# Substitutions in a minibinder against acyl-coenzyme A thioesterase 13

The target was acyl-coenzyme A thioesterase 13 from Diphyllobothriidae.

Target sequence: MSALAVVKIIRSLASDGGFNAVFAPLQVVLADQNCLKCRFQVTKETSNSLNTLHGGYIATLVDFISSVDLVRRGRLAHVSVELSTSYVKAAKMDSWVSVESYILKLGKTLAFCEVSLFDEASGSLLAKGKHTKYIMP

Starting binder sequence: GVRLQIANVSDPGGDPKKSLLMVLVFDKNEDDDDPEDDELVYVFTKVLPKARARRIVSAVRRAKTAAEAEAILRKAKAQ

Every structure and every effect on binding described here was predicted by computation, and none was measured.

## The first and third strands

The first mutant carried p.Leu40Phe. Leu40, on the binder's third strand, rested against Ala5 and Ile9 of a target helix and made a backbone hydrogen bond to target Lys8. The predicted outcome for binding was a decline, so the starting design remained the reference, the best design so far. Phe40 touched all three target residues, but the hydrogen bond was gone, and binder Val43 no longer packed against target Ser12. The larger ring probably kept the strand from settling against the helix.

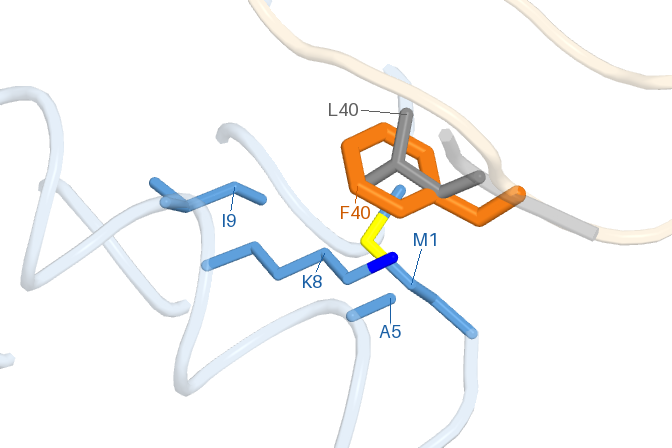
The site of p.Leu40Phe, with the old side chain in gray, the new one in orange, and target Met1, Ala5, Lys8 and Ile9 in blue. These views use one predicted model apiece and draw its polar contacts as dashes; the description keeps to bonds found in a majority of the models.

On the first strand, p.Val9Leu lengthened a side chain that lay against target Ala77 and Met136. Mutant and reference were predicted to bind about equally, and valine stayed. Leu9 kept both partners. Elsewhere, binder Thr45 gained a hydrogen bond to target Ser12, while binder Pro12 lost contact with target Val79. The site apparently accepted a slightly larger aliphatic group without rewarding it.

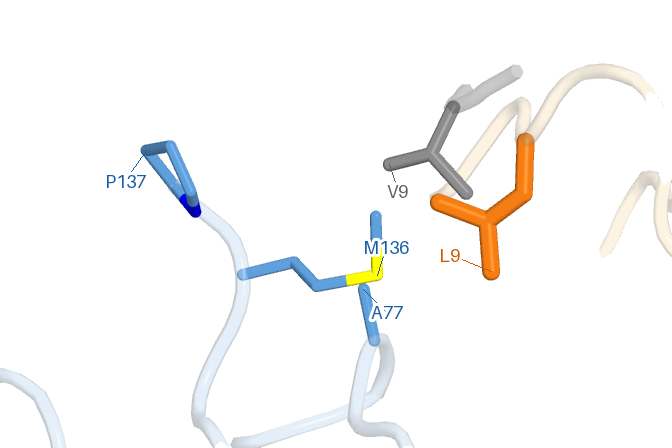
The p.Val9Leu substitution beside target Ala77, Met136 and Pro137.

With p.Val43Gln, a polar side chain replaced a third-strand valine that packed against target Ile9 and Ser12 and bonded to Ser12 through its backbone. This mutant was modelled as a severely compromised binder. It could not be placed reliably on the target, so its contacts were unknown. A plausible cause was the cost of burying a longer, water-loving amide against the hydrocarbon of Ile9.

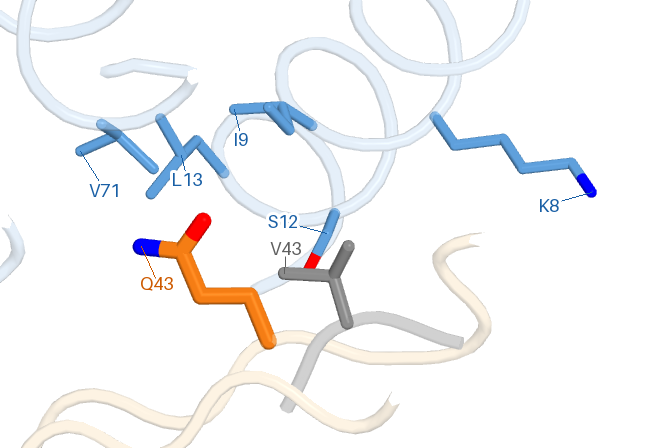
The p.Val43Gln substitution with target Lys8, Ile9, Ser12, Leu13 and Val71.

The next substitution, p.Gln5Tyr, altered a first-strand residue that only grazed target Gly74 and Leu76. When the binder carried it, computed affinity fell sharply. Again no dependable bound arrangement emerged. A rigid aromatic ring may not have fitted where flexible glutamine did, since a light contact need not mean there is room to spare.

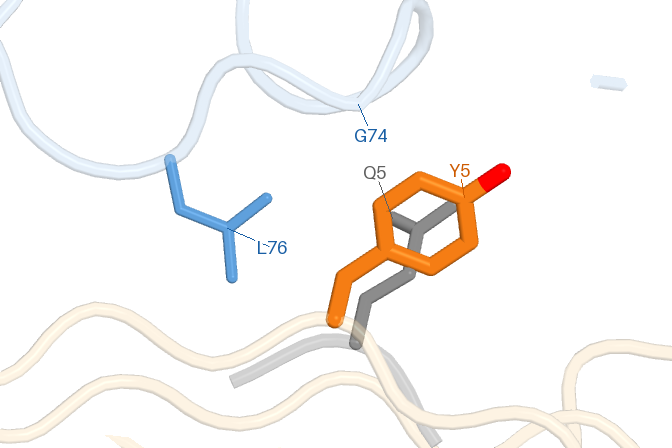
The p.Gln5Tyr substitution near target Gly74 and Leu76.

## The third strand and the second helix

The substitution p.Glu39Val removed a negative charge from the third strand, where Glu39 brushed target Lys8. Predicted affinity was conserved, and the reference stayed as it was. Val39 had no lasting contact with the target, which suggested that the glutamate's marginal contact had contributed little.

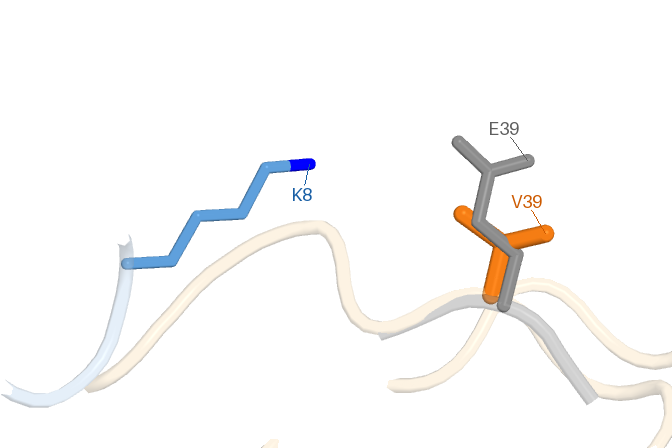
The p.Glu39Val substitution and target Lys8.

Farther along that strand, p.Leu48Phe replaced a leucine with no consistent target partner. With this substitution in the binder, modelled affinity held. Phe48 found no partner either, so the extra hydrophobic surface presumably lay too far from the target to matter. It was not carried forward.

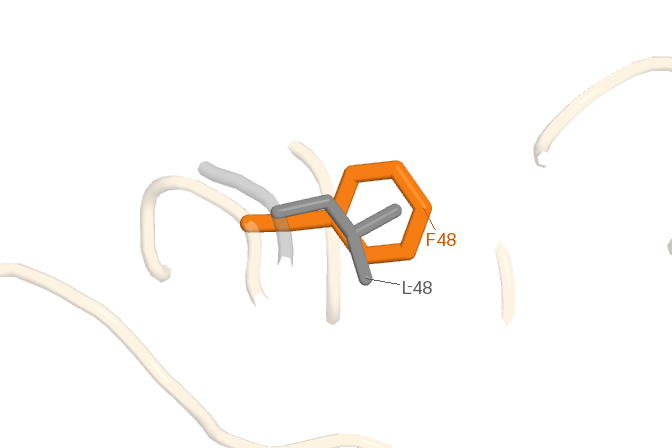
The p.Leu48Phe substitution, with no target residue near enough to be drawn.

In the binder's second helix, p.Lys77Leu replaced a lysine that formed a salt bridge with target Asp16. The predicted result was essentially no change in binding, and lysine was retained. Leu77 made no stable contact with the target. Salt bridges often yield little net energy because both charges must give up some water to pair, and that may have applied here.

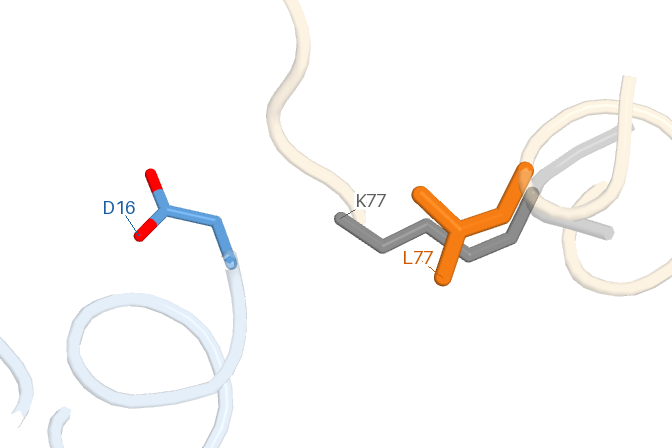
The p.Lys77Leu substitution and target Asp16.

The mutant p.Leu40His again altered the leucine that lay on target Ala5 and Ile9 and made a backbone hydrogen bond to Lys8. Against the reference, it was predicted to bind more weakly. His40 merely skimmed Lys8, and binder Met22 lost its contact with target Val71. Binder Glu39 gained hydrogen bonds to target Ser2, the Ala5 backbone and Lys8, suggesting a shifted pose in which polar contacts did not repay the lost packing. Taken with phenylalanine, histidine implied that this site preferred leucine's aliphatic shape to a flat ring.

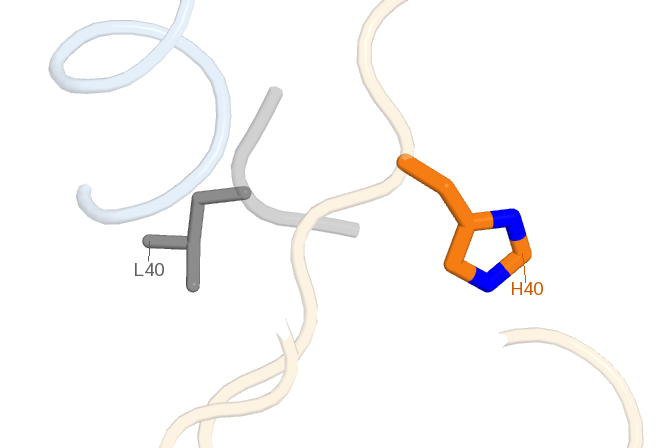
The p.Leu40His substitution, with the old binder laid onto the new pose and no target residue close enough to be drawn.

## The sheet around target Leu76

On the second strand, p.Leu20Phe changed a leucine that had no steady hold on the target. The mutant behaved as an improved binder in the predictions and became the reference. Phe20 lightly touched target Leu76, and binder Thr45 gained hydrogen bonds to target Ser12 and Asp16. The ring's longer reach may have adjusted how the sheet sat on the target, though so slight a direct contact did not fully explain the gain.

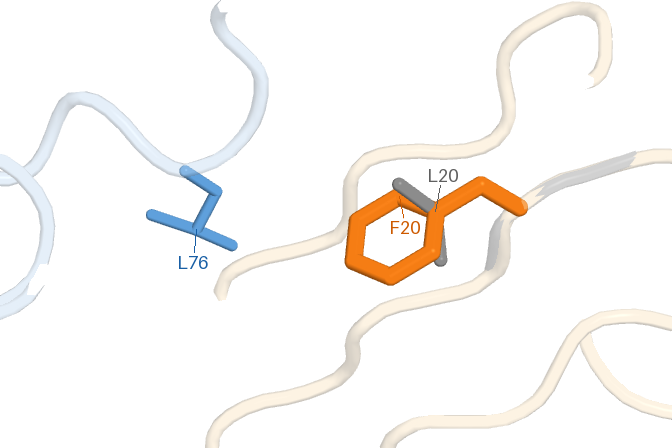
The p.Leu20Phe substitution beside target Leu76.

With Phe20 in place, p.Leu24Phe made the same exchange at a second-strand leucine nestled against target Val71 and Leu76. Expected affinity dropped steeply when the binder carried it. No trustworthy pose was obtained. Leu24 was already in contact with the target, so the likeliest reading was that a bulkier ring overfilled an occupied space.

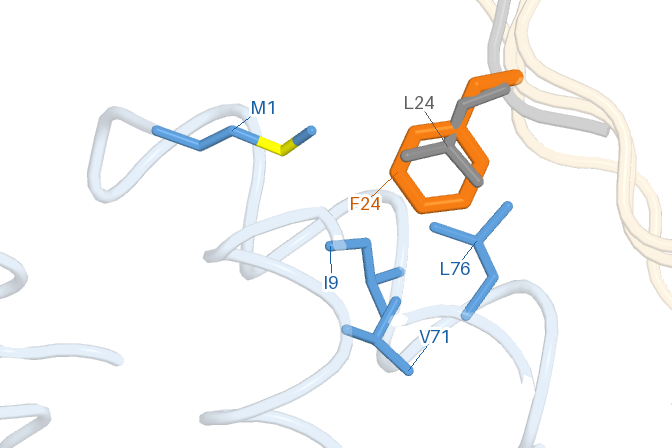
The p.Leu24Phe substitution among target Met1, Ile9, Val71 and Leu76.

The substitution p.Ala7Glu put a charge where a small first-strand side chain met target Leu76. Introduced into the binder, it gave a badly compromised predicted affinity. Glu7 contacted target Leu76 and Ala77, and binder Gln5 gained a hydrogen bond to the backbone of target Gly74. However, binder Val9 lost target Ala77, and binder Thr45 lost its bond to target Asp16. Pressing a carboxylate against nonpolar side chains probably cost far more than the added contacts returned.

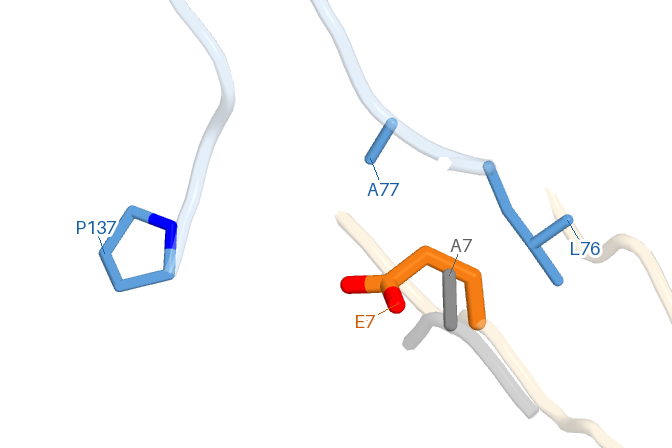
The p.Ala7Glu substitution with target Leu76, Ala77 and Pro137.

Next came p.Ser10Pro, at a first-strand serine in glancing contact with target Met136. With proline there, computed affinity rose, and this mutant, which also carried Phe20, became the reference. Pro10 touched Met136 just as lightly, and the differences lay elsewhere. Binder Phe20 now packed against target Ala77, and binder Glu39 formed a salt bridge with target Lys8. Binder Val43 lost a contact with Lys8, and binder Thr45 its hydrogen bond to target Ser12. Because proline restricts the backbone, it may have held this region in a shape that suited the target.

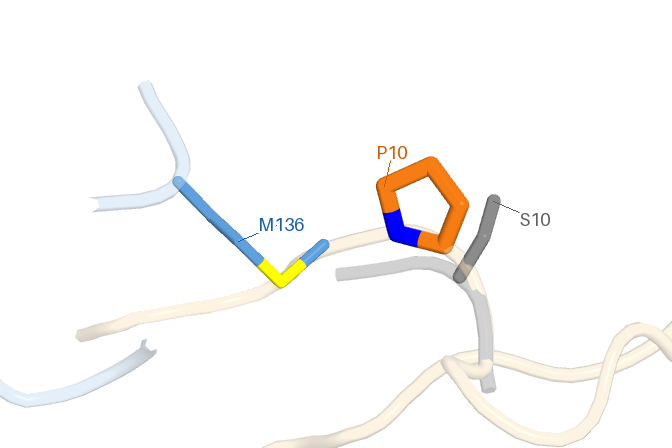
The p.Ser10Pro substitution near target Met136.

The substitution p.Met22Arg replaced a second-strand methionine that lay against target Val71 and Leu76. The predicted outcome was an improvement, and Arg22 joined Pro10 and Phe20 in the reference. Arginine still packed against Leu76 and also hydrogen-bonded to its backbone, although the Val71 contact went, as did the bond from binder Thr45 to target Asp16. Its flexible hydrocarbon stem probably stood in for part of methionine while its charged tip found a polar partner. Even a hydrophobic residue can offer such a partner in its backbone carbonyl.

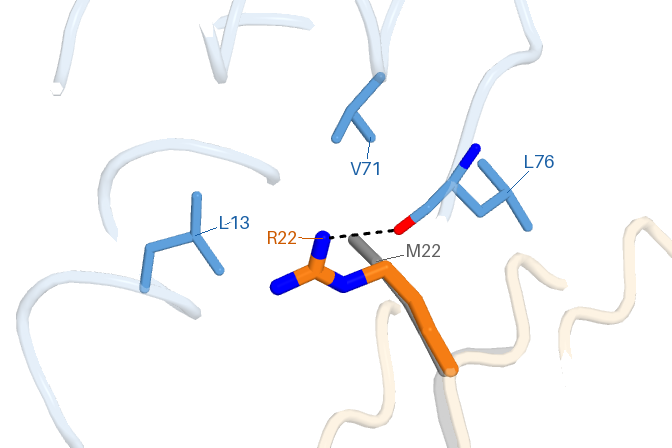
The p.Met22Arg substitution with target Leu13, Val71 and Leu76.

The mutant p.Val9Phe placed a ring where valine touched target Ala77 and Met136. It was predicted to bind more weakly than the reference. Phe9 kept both contacts and reached target Pro137, while binder Gln5 came to rest on target Leu76. These added contacts did not explain the decline. Since leucine had been tolerated in the starting design, the site may have had room for modest aliphatic groups but accommodated a ring only with strain.

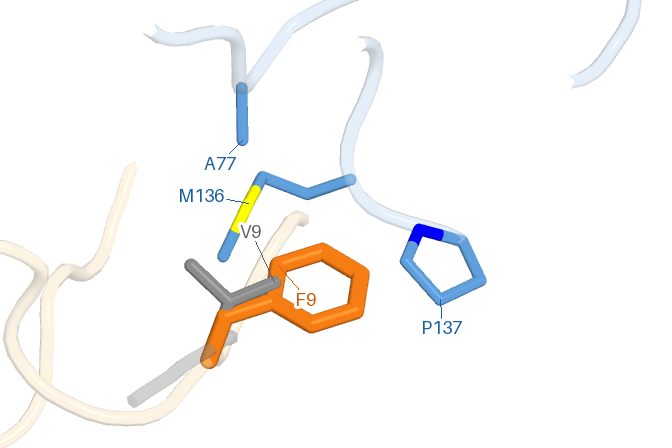
The p.Val9Phe substitution beside target Ala77, Met136 and Pro137.

## The rim of the interface and the second strand

The substitution p.Asn8Leu changed a first-strand asparagine that made no persistent target contact. The mutant was modelled as equivalent to the reference and was not kept. Leu8 also stayed clear of the target, and a hydrogen bond from binder Glu36 to the backbone of target Met1 disappeared without evident cost. Side chains alternate faces along a strand, so position 8, between binder Ala7 and Val9, probably pointed away.

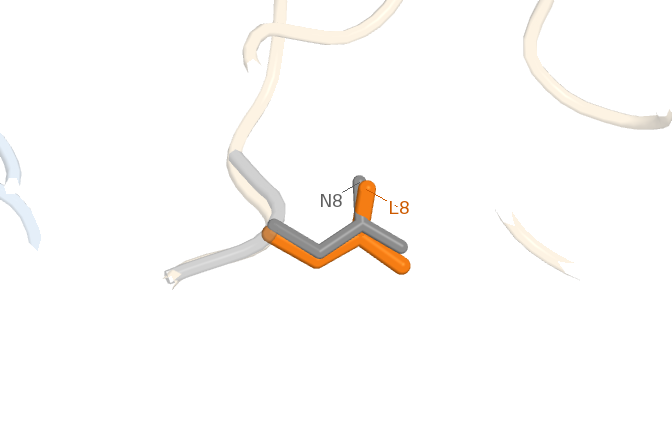
The p.Asn8Leu substitution, with no target residue within drawing distance.

A charge reversal, p.Glu39Arg, replaced the glutamate that by now formed a salt bridge with target Lys8. When the binder carried it, expected affinity held steady, leaving the reference unchanged. Arg39 had no stable target partner, and binder Leu40 traded its backbone hydrogen bond to Lys8 for packing against that residue. The arginine could presumably turn toward solvent and avoid the like charge.

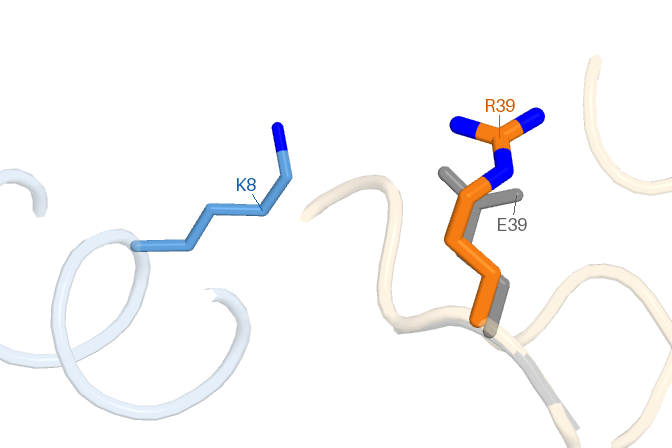
The p.Glu39Arg substitution and target Lys8.

At the same position, p.Glu39Asp kept the negative charge but shortened the side chain that reached target Lys8. It too gave a conserved predicted affinity, and glutamate stayed. Asp39 formed neither the salt bridge nor any other lasting target contact. With valine, arginine and aspartate all tolerated, this side chain seemed to contribute little.

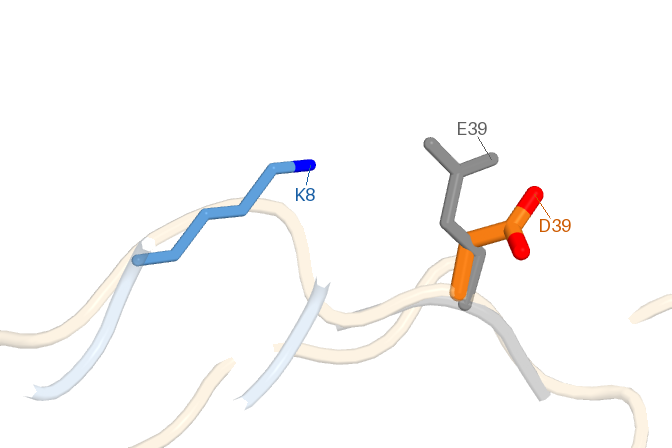
The p.Glu39Asp substitution and target Lys8.

On the second strand, p.Arg22Ile replaced the arginine that lay against target Leu76 and bonded to its backbone. With isoleucine in the binder, predicted affinity fell a long way. Ile22 touched target Leu76 and Ala77 but could not make the hydrogen bond. Binder Phe20 also lost target Ala77, and binder Leu24 lost target Val71. Methionine had lacked the bond too, so shape may have added to the damage: isoleucine branches next to the backbone and probably disturbed its neighbors' packing.

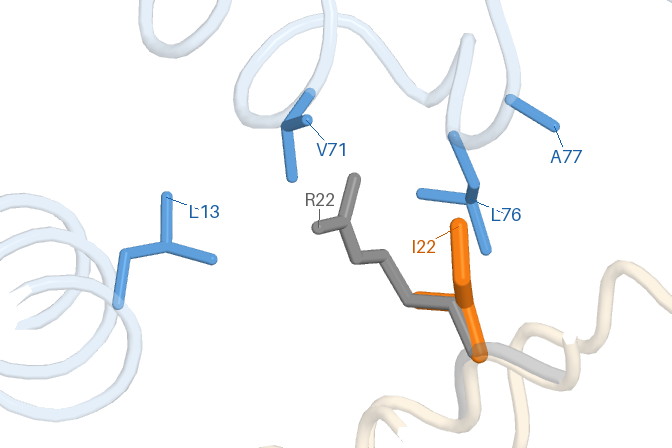
The p.Arg22Ile substitution among target Leu13, Val71, Leu76 and Ala77.

## The interface as a whole

The best design carried p.Ser10Pro + p.Leu20Phe + p.Met22Arg. It was predicted to bind far better than the starting design, and its interface was modelled with confidence.

Final binder sequence: GVRLQIANVPDPGGDPKKSFLRVLVFDKNEDDDDPEDDELVYVFTKVLPKARARRIVSAVRRAKTAAEAEAILRKAKAQ

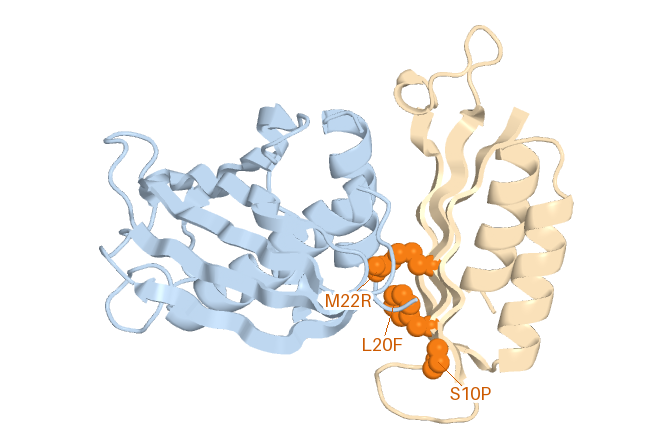
The whole final complex, with the target in pale blue, the binder in pale orange, and side chains that differ from the start as orange spheres.

The predictions favored a closely fitted, mostly aliphatic sheet face spanning two parts of the target. Against the target helix bearing Ala5, Ile9 and Ser12, they favored binder Leu40 and Val43. Around target Val71, Leu76, Ala77 and Met136, they favored small Ala7, valine or leucine at position 9, and Leu24 on the binder. Predicted binding also benefited from an aromatic ring at binder position 20, proline at 10, and at 22 an arginine able both to pack against target Leu76 and to bond to its backbone.

The choices to avoid in the binder, on these predictions, were rings at positions 5, 9, 24 and 40, glutamate at 7, glutamine at 43 and isoleucine at 22. The substitutions tried at 8, 39, 48 and 77 made little difference, even when they removed a salt bridge. Overall, the predictions favored side chains matched to the size and polarity of each site over those that simply touched more of the target.